# Shaping an antibody against ribosomal protein uL29

The target is uL29, a protein of the large ribosomal subunit from Methanobacteriales, or possibly one domain of it. The antibody Fv is modelled against a mostly helical site that mixes acidic, polar and hydrophobic side chains.

Target sequence: MAILRSKEIWDMEVDEIQDKLVELRAELSKNVSKSAAAGVIENPGKIRELKRTIARVLTILNEKQKEN

Starting design: VH: EVQLLESGGGLVQPGGSLRLSCAASGFTFSVYAMSWVRQAPGKGLEWVSSIYPKADFTYYADSVKGRFTISRDNSKNTLYLQMNSLRAEDTAVYYCARSQRPEGSYDYGLDVWGQGTTVTVSS VL: QAVLTQPASLSASPGASASLTCTLRSGINVGYFSIYWYQQKPGSPPQYLLRYYSDSNKQQGSGVPSRFSGSKDASANAGILLISGLQSEDEADYYCMILLDFNLVFGGGTKLTVL

The two are predicted to dock like this:
């Protein structure tokens, strides 16, 4: 998956954003499991970028669903 | 033909437990997200829980968190709802429903519904 | 405050149109959400009708007649289900739904009487 930027996320409907978040969390979990099995971090840049992307998606998702 | 059939409903005392089952046929069960939706007598629809195709993500309404557990067995094409610590307000018809979203879509429309199974919680 | 508000009942004549509203809670913008619609007749499970996000992003349920359509009224913060050419078989309960924070949230439903 290409890196998602804030402008792209803001253009998505809430349903699409939530689906994307599920995909990103599943990919992060897979990469963390691979690193644990190998005893080293195989792709530390990818894990860090996935975490940053998830945080960005969560921030915008929360703003789009904000009550008040 | 695509079908969902719920079973396991019945009469139970408050604090009791029941396990609902939903048998799926006519489609590739393992690639669809599934939901439980309930309807109290004379009331509207209330979402209870959803589970993603690989059983890797589960979600619950606040009213059932900690008491209900959704699960699936993809080898048996069956969705389950374990209901513990039942309360009078859990009395309802429980429907099994399929999300319209096969793998690769974000459409959460519930396009196939079962006939429902009735759960009655009373002393 | 309920997340989705629907009027409890609505009446319309055969052959006329009915416009069913689904109003989102203040602070939740209808423009960001797909609105899902369901029909339920007495003694039967609900049936999926359609989803509406925008005119270019919508989906009709399988076998659902084109006289059922969706739209939004941004000024009212509401999703709209339009049923044109009303038939007696359209007498039913109608529910809207959105996906909010991974929860499927239903409105309270509208009972449509045709006569």
């Amino acid at each position: 998956m290409a890196i998602l930027r804030s402008k792209e996320i803001w253009d998505m409907e809430v349903d699409e954003i939530q689906d994307k978040l599920v995909e990103l969390r599943a990919e992060l979990s897979k990469n963390v499991s691979k690193s644990a099995a190998a005893g080293v971090i195989e792709n530390p840049g990818k894990i860090r970028e996935l975490k940053r992307t998830i945080a960005r998606v969560l921030t915008i998702l929360n703003e789009k669903q904000k009550e008040n | 033909e695509v079908q969902l059939l719920e079973s396991g409903g019945g009469l139970v005392q408050p604090g009791g437990s029941l396990r609902l089952s939903c048998a799926a046929s006519g489609f590739t069960f393992s690639v669809y997200a599934m939901s439980w939706v309930r309807q109290a007598p004379g009331k509207g629809l209330e979402w209870v829980s959803s589970i993603y195709p690989k059983a890797d993500f589960t979600y619950y309404a606040d009213s059932v968190k900690g008491r209900f557990t959704i699960s699936r067995d993809n080898s048996k094409n069956t969705l389950y709802l374990q209901m513990n610590s039942l309360r009078a307000e859990d009395t309802a018809v429980y429907y099994c429903a399929r999300s319209q979203r096969p793998e690769g879509s974000y459409d959460y429309g519930l396009d196939v519904w079962g006939q429902g199974t009735t759960v009655t919680v009373s002393s | 405050q309920a997340v989705l508000t629907q009027p409890a009942s609505l009446s319309a004549s055969p052959g006329a149109s009915a416009s069913l509203t689904c109003t989102l809670r203040s602070g939740i913008n209808v423009g960001y959400f797909s609105i899902y619609w369901y029909q339920q007749k007495p003694g039967s499970p609900p049936q999926y009708l359609l989803r509406y996000y925008s005119d270019s992003n919508k989906q009709q349920g399988s076998g659902v007649p084109s006289r059922f359509s969706g739209s939004k009224d941004a000024s009212a913060n509401a999703g709209i289900l339009l049923i044109s050419g009303l038939q007696s078989e359209d007498e039913a309960d109608y529910y809207c739904m959105i996906l909010l924070d991974f929860n499927l949230v239903f409105g309270g439903g509208t009972k449509l009487t045709v006569l």

All structures and effects here come from computation and interface scoring, with nothing measured in the laboratory. HC and LC mark the antibody's heavy and light chains, each numbered sequentially.

At the start, CDR-L1, CDR-L2 and CDR-H3 gather around target Glu13 to Asp19. CDR-H2 rests farther along the helix near target Val22, while CDR-L3 reaches target Gln18 and Gln65. Each step mutates the parent sequence, meaning the best design so far.

## 1. HC p.Ser105Arg

Problem: HC Ser105, in CDR-H3, only grazes target Asp19. What does arginine do here?

Solution: The mutation is predicted to be harmless but brings no gain, so the parent sequence stays. Arginine also just brushes Asp19, and the backbone hydrogen bond from LC Leu99 to target Gln18 disappears. Opposite charges come close without forming a salt bridge.

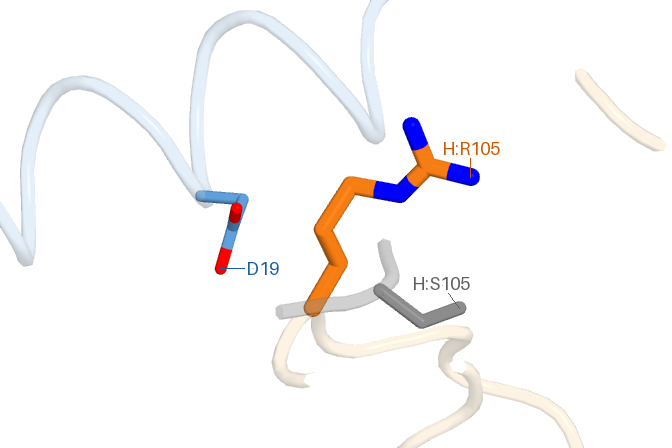
HC p.Ser105Arg near target Asp19, with the old side chain gray, the new one orange and the target blue. Each close-up shows one of several predicted models, with close polar atoms joined by dashes; the description keeps to bonds found in a majority of the models.

## 2. LC p.Phe33Trp

Problem: LC Phe33, in CDR-L1, lies against target Val14 and Gln65. How does tryptophan compare?

Solution: The modelled interaction gets much weaker, and phenylalanine stays. No reliable pose emerges, so new contacts are unknown. The larger ring may not fit between these target residues.

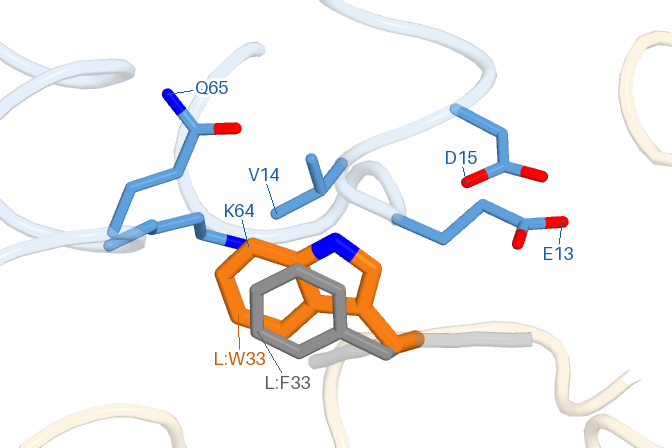
LC p.Phe33Trp overlaid on the earlier pose, near target Val14 and Gln65.

## 3. LC p.Tyr53Arg

Problem: LC Tyr53, in CDR-L2, rests against target Glu13. What follows when it becomes arginine?

Solution: This is expected to reduce affinity sharply and is dropped. The antibody cannot be placed with confidence. Perhaps the ring's flat packing surface matters more than a charge complementary to glutamate.

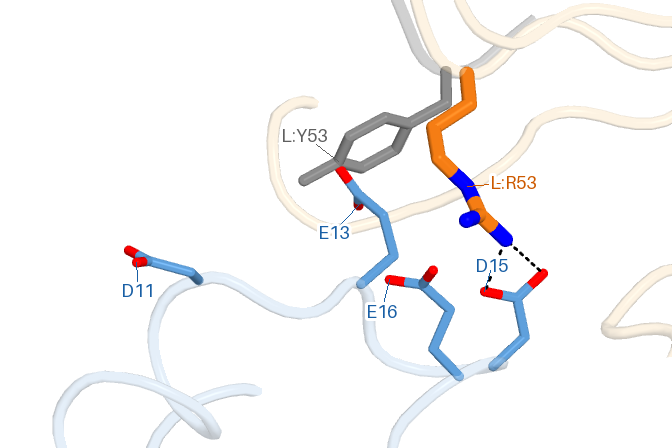
LC p.Tyr53Arg with target Asp11, Glu13, Asp15 and Glu16.

## 4. HC p.Phe57Ile

Problem: HC Phe57, in CDR-H2, covers target Val22, Arg25 and Ala26. How does isoleucine fare?

Solution: It is far inferior by the score, so the parent sequence stands. The pose is uncertain, but a short, branched side chain probably cannot span this helical face as the ring does.

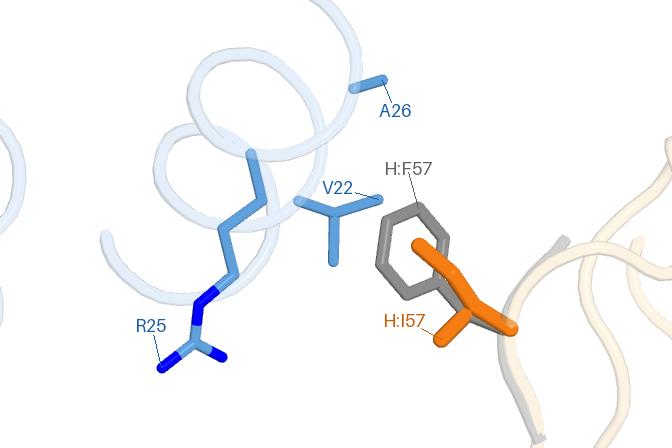
HC p.Phe57Ile overlaid on the earlier pose, beside target Val22, Arg25 and Ala26.

## 5. HC p.Tyr108Glu

Problem: HC Tyr108, in CDR-H3, leans on target Asp15. What is the effect of glutamate?

Solution: It is predicted to destabilize the complex severely and is discarded. No dependable arrangement is found. Loss of aromatic packing and repulsion from the acidic patch are both plausible causes.

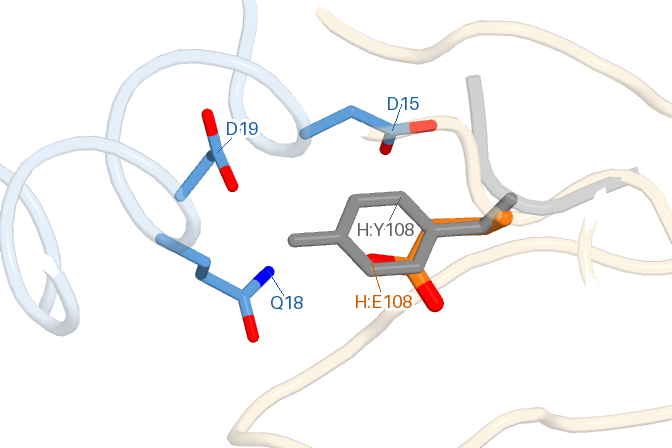
HC p.Tyr108Glu overlaid on the earlier pose, near target Asp15, Gln18 and Asp19.

## 6. LC p.Phe102Asn

Problem: LC Phe102, in CDR-L3, touches target Gln18, Leu21 and Val22, and its backbone hydrogen-bonds to Gln18. What happens with asparagine?

Solution: The mutation is predicted to be very harmful and is not kept. Its contacts cannot be read reliably. A small polar amide is probably a poor partner for this hydrophobic patch.

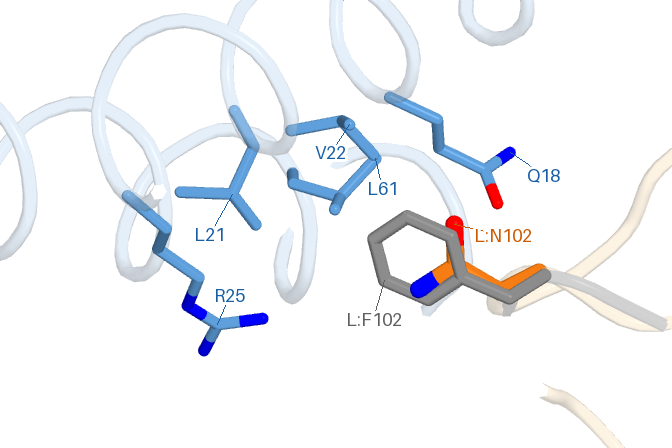
LC p.Phe102Asn overlaid on the earlier pose, facing target Gln18, Leu21 and Val22.

## 7. LC p.Tyr36Leu

Problem: LC Tyr36, in CDR-L1, hydrogen-bonds to target Asp15. How does the design respond to leucine?

Solution: The modelled interaction gets far weaker, with no trustworthy pose, and tyrosine remains. Leucine has no hydroxyl to offer the carboxylate, which may explain the loss.

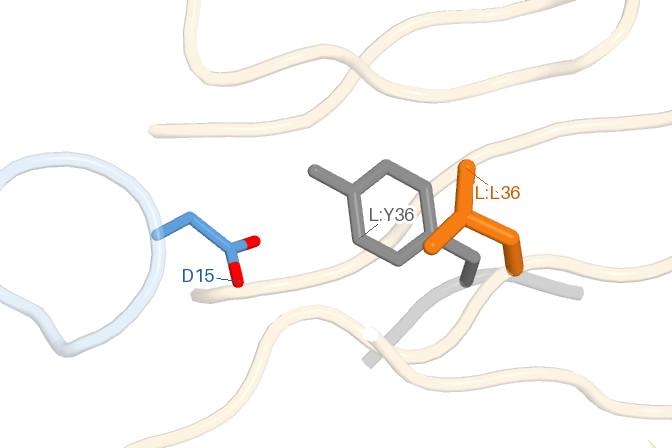
LC p.Tyr36Leu beside target Asp15.

## 8. LC p.Asp101Tyr

Problem: LC Asp101, in CDR-L3, hydrogen-bonds through its backbone to target Gln65. What does tyrosine change?

Solution: It is expected to enhance affinity, and this variant becomes the parent sequence. LC Tyr101 keeps the backbone bond, lies against target Gln65, and hydrogen-bonds to the backbone of target Gln65 and Lys66.

Elsewhere, HC Phe57 leaves target Ala26, and hydrogen bonds are lost from HC Tyr106 to target Glu13 and from the LC Leu99 backbone to target Gln18. A side chain that engages the target's C-terminal region apparently outweighs these losses.

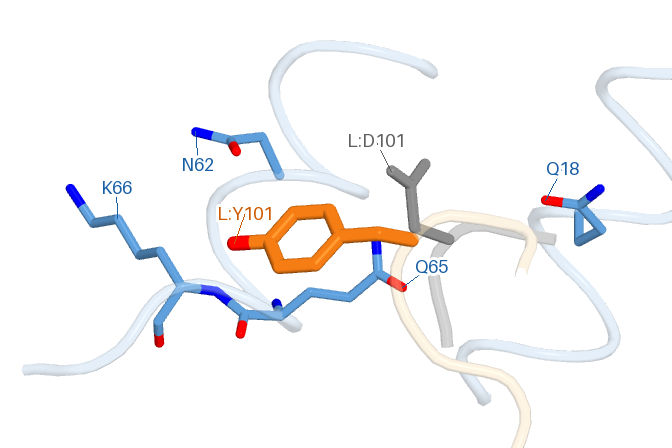
LC p.Asp101Tyr with target Gln18, Asn62, Gln65 and Lys66.

## 9. HC p.Lys54Leu

Problem: HC Lys54, in CDR-H2, has no persistent contact with the target. What does leucine do there?

Solution: The variant is about level by the score, leaving the parent sequence unchanged. Leucine settles against target Glu23 and Ala26, but these peripheral contacts may be too exposed to add much.

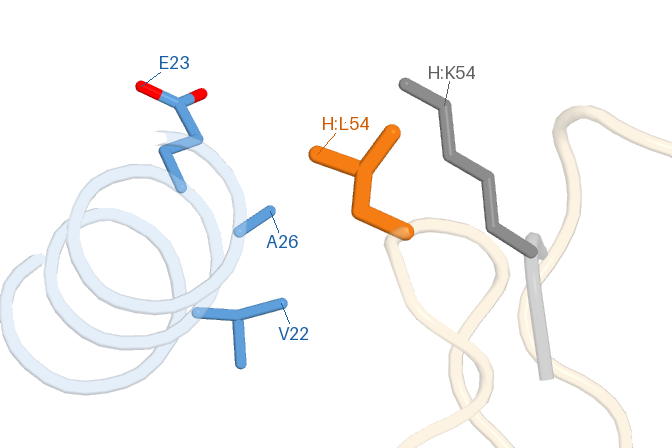
HC p.Lys54Leu near target Glu23 and Ala26, with the old binder overlaid on the new pose.

## 10. LC p.Phe33Tyr

Problem: LC Phe33 still contacts target Val14 and Gln65. What comes of adding a hydroxyl to its ring?

Solution: Tyrosine is predicted to destabilize the complex greatly and is set aside. The pose is unresolved. As with tryptophan, the space may be too tight, or burying a polar group may be costly.

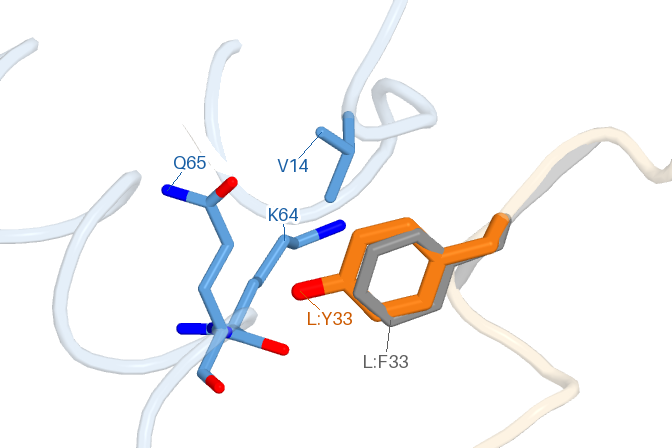
LC p.Phe33Tyr overlaid on the earlier pose, near target Val14, Lys64 and Gln65.

## 11. LC p.Leu100Thr

Problem: LC Leu100, in CDR-L3, sits against target Gln65. How does threonine compare?

Solution: By the score it is far inferior, so it is not carried forward. No convincing complex emerges. The shorter side chain may offer Gln65 too little surface.

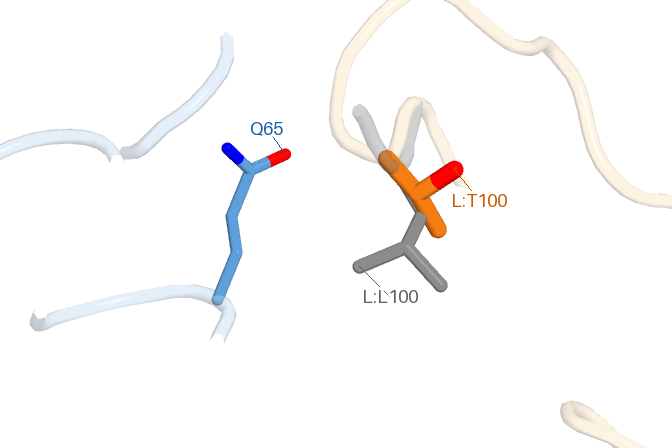
LC p.Leu100Thr overlaid on the earlier pose, beside target Gln65.

## 12. LC p.Phe33Arg

Problem: LC Phe33 touches target Val14 and Gln65, with acidic target residues nearby. What happens with arginine?

Solution: The mutation is expected to reduce affinity steeply and is rejected. The model gives no firm placement. Together with tryptophan and tyrosine, this suggests a preference for a nonpolar ring of phenylalanine's size.

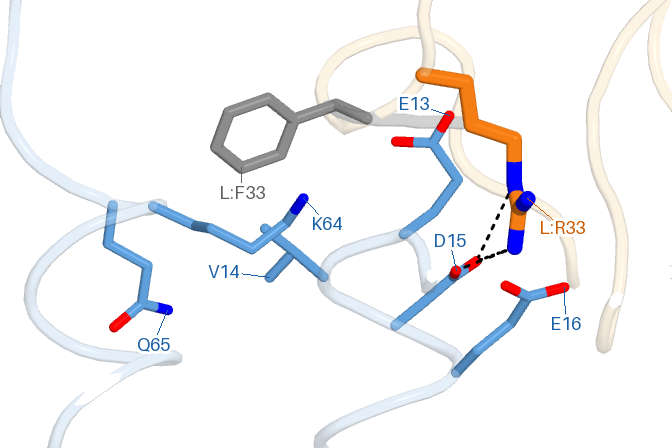
LC p.Phe33Arg among target Glu13, Val14, Asp15 and Gln65.

## 13. LC p.Ser34Ile

Problem: LC Ser34, in CDR-L1, hydrogen-bonds to target Glu13 through both backbone and side chain. What is the effect of isoleucine?

Solution: It is predicted to be highly harmful, and serine stays. The geometry is uncertain, but isoleucine lacks the hydroxyl, and its bulk may also push Glu13 away from the loop's backbone.

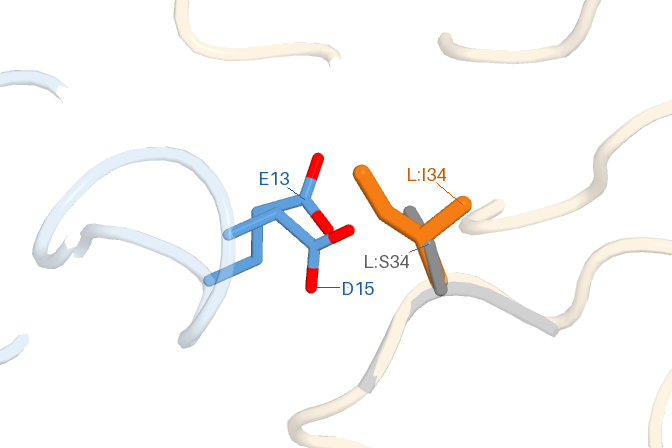
LC p.Ser34Ile overlaid on the earlier pose, near target Glu13 and Asp15.

## 14. LC p.Phe102Tyr

Problem: In the current parent sequence, LC Phe102 nestles against target Gln18, Leu21 and Leu61. How does tyrosine fare?

Solution: The modelled interaction gets much weaker, so phenylalanine is retained. Without a reliable pose the cause is tentative, but both tyrosine and asparagine would bring polar groups to a largely hydrophobic surface.

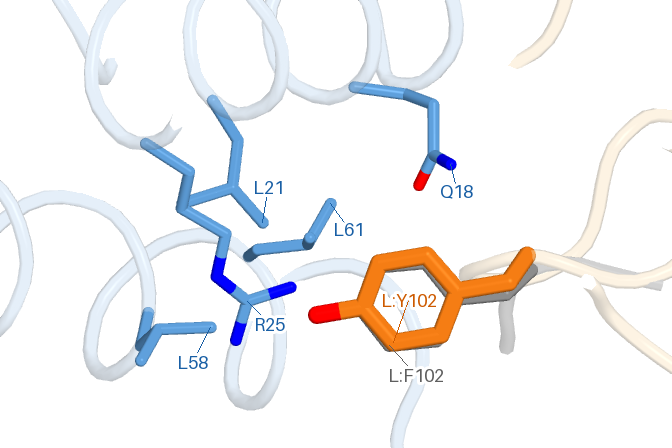
LC p.Phe102Tyr overlaid on the earlier pose, facing target Gln18, Leu21 and Leu61.

## 15. LC p.Gly27His

Problem: LC Gly27, in CDR-L1, shares a backbone-to-backbone hydrogen bond with target Asn68. What follows when it becomes histidine?

Solution: Histidine is predicted to destabilize the complex strongly and is dropped. No credible pose results. Glycine may permit a close approach, or a backbone conformation, that a side chain obstructs.

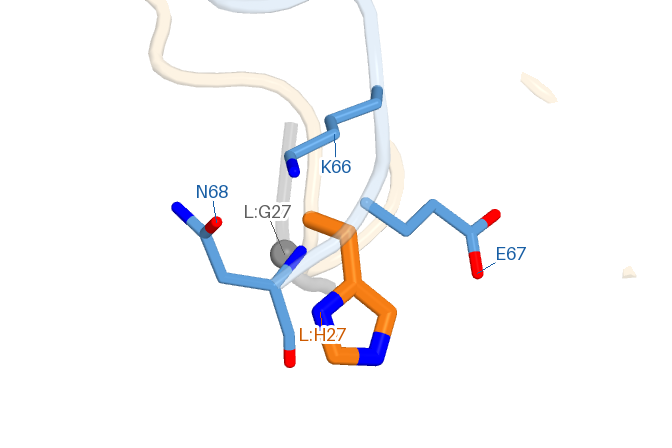
LC p.Gly27His overlaid on the earlier pose, near target Lys66, Glu67 and Asn68.

## 16. LC p.Tyr53Arg

Problem: LC Tyr53 still rests on target Glu13. What does arginine do now that the parent sequence carries LC Tyr101?

Solution: It is again far inferior by the score, with no settled pose, and tyrosine stays. The repeat supports the inference that charge cannot replace this ring.

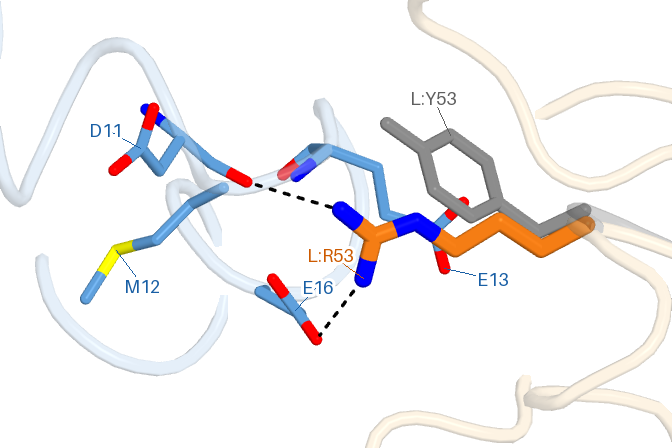
LC p.Tyr53Arg with target Asp11, Met12, Glu13 and Glu16.

## 17. LC p.Leu100Tyr

Problem: LC Leu100 lies against target Gln65. How does the design respond to tyrosine?

Solution: The modelled interaction gets much stronger, making this the new parent sequence. LC Tyr100 preserves the packing and hydrogen-bonds to the backbone of Gln65, while LC Tyr101 gains a hydrogen bond to target Asn62. Since threonine also has a hydroxyl, the benefit probably depends on tyrosine's reach and broad ring.

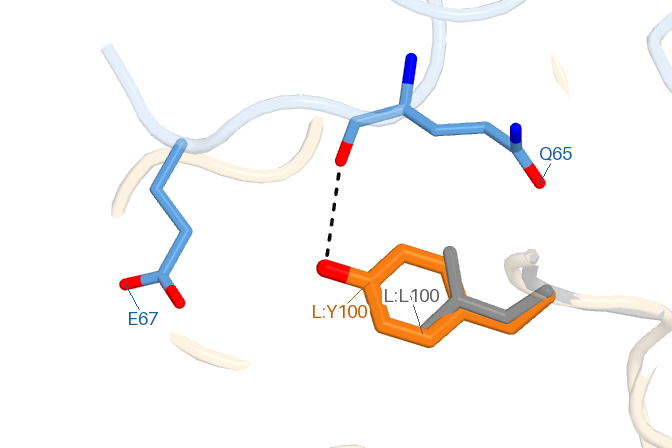
LC p.Leu100Tyr beside target Gln65 and Glu67.

## 18. LC p.Tyr101Asn

Problem: LC Tyr101 rests on target Gln65 and bonds to it through its own backbone, while its side chain hydrogen-bonds to target Asn62 and the backbone of target Lys66. What does asparagine change?

Solution: It is expected to reduce affinity, so tyrosine is kept. Asparagine retains the backbone bond and adds a side-chain hydrogen bond to Gln65, but loses the packing and the links to Asn62 and Lys66. Like the original aspartate, it is probably too short.

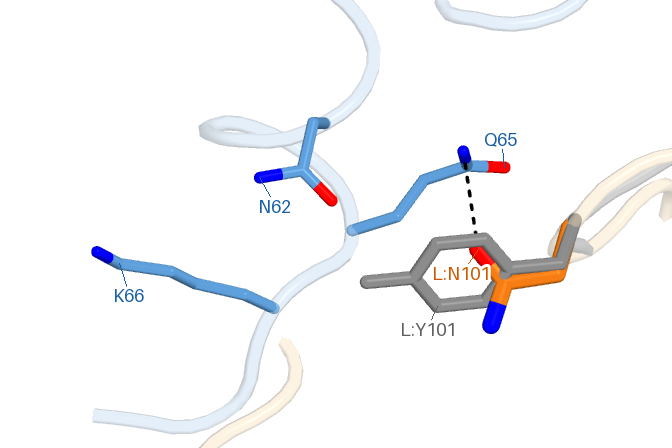
LC p.Tyr101Asn with target Asn62, Gln65 and Lys66.

## What this target wants from a binder

The best design overall carries LC p.Leu100Tyr + p.Asp101Tyr. It is far superior to the start by the score, although confidence in its predicted interface is only moderate.

Final design: VH: EVQLLESGGGLVQPGGSLRLSCAASGFTFSVYAMSWVRQAPGKGLEWVSSIYPKADFTYYADSVKGRFTISRDNSKNTLYLQMNSLRAEDTAVYYCARSQRPEGSYDYGLDVWGQGTTVTVSS VL: QAVLTQPASLSASPGASASLTCTLRSGINVGYFSIYWYQQKPGSPPQYLLRYYSDSNKQQGSGVPSRFSGSKDASANAGILLISGLQSEDEADYYCMILYYFNLVFGGGTKLTVL

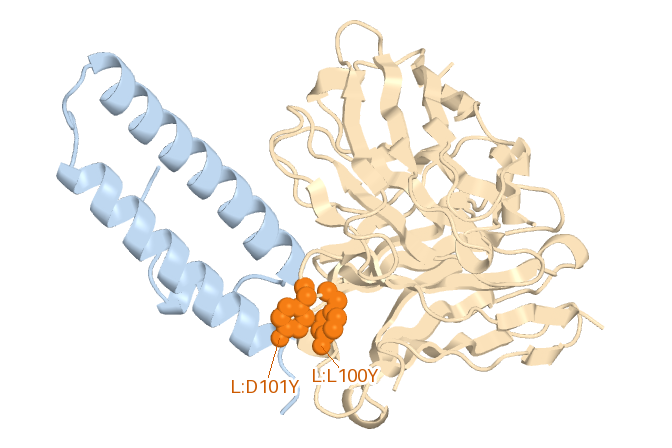
The final complex, with the target pale blue, the binder pale orange and side chains that differ from the start as orange spheres.

The predictions favor tyrosines at LC 100 and LC 101, where the rings rest on target Gln65 and the hydroxyls can reach nearby backbone and target Asn62. At the hydrophobic patches they favor phenylalanine: LC 33 on target Val14, LC 102 on target Leu21 and Leu61, and HC 57 on target Val22.

Around target Glu13 and Asp15, they favor keeping the hydrogen-bond donors LC Ser34 and LC Tyr36 and the rings of LC Tyr53 and HC Tyr108. Beside the target's C-terminus, glycine is preferred to histidine at LC 27.

The predictions argue against trading interface rings for smaller or charged side chains, shortening LC 100, or adding even a hydroxyl at LC 33 or LC 102. Introducing arginine near the acidic patch brings no computed gain at any position tried, which suggests that fit matters more there than added charge.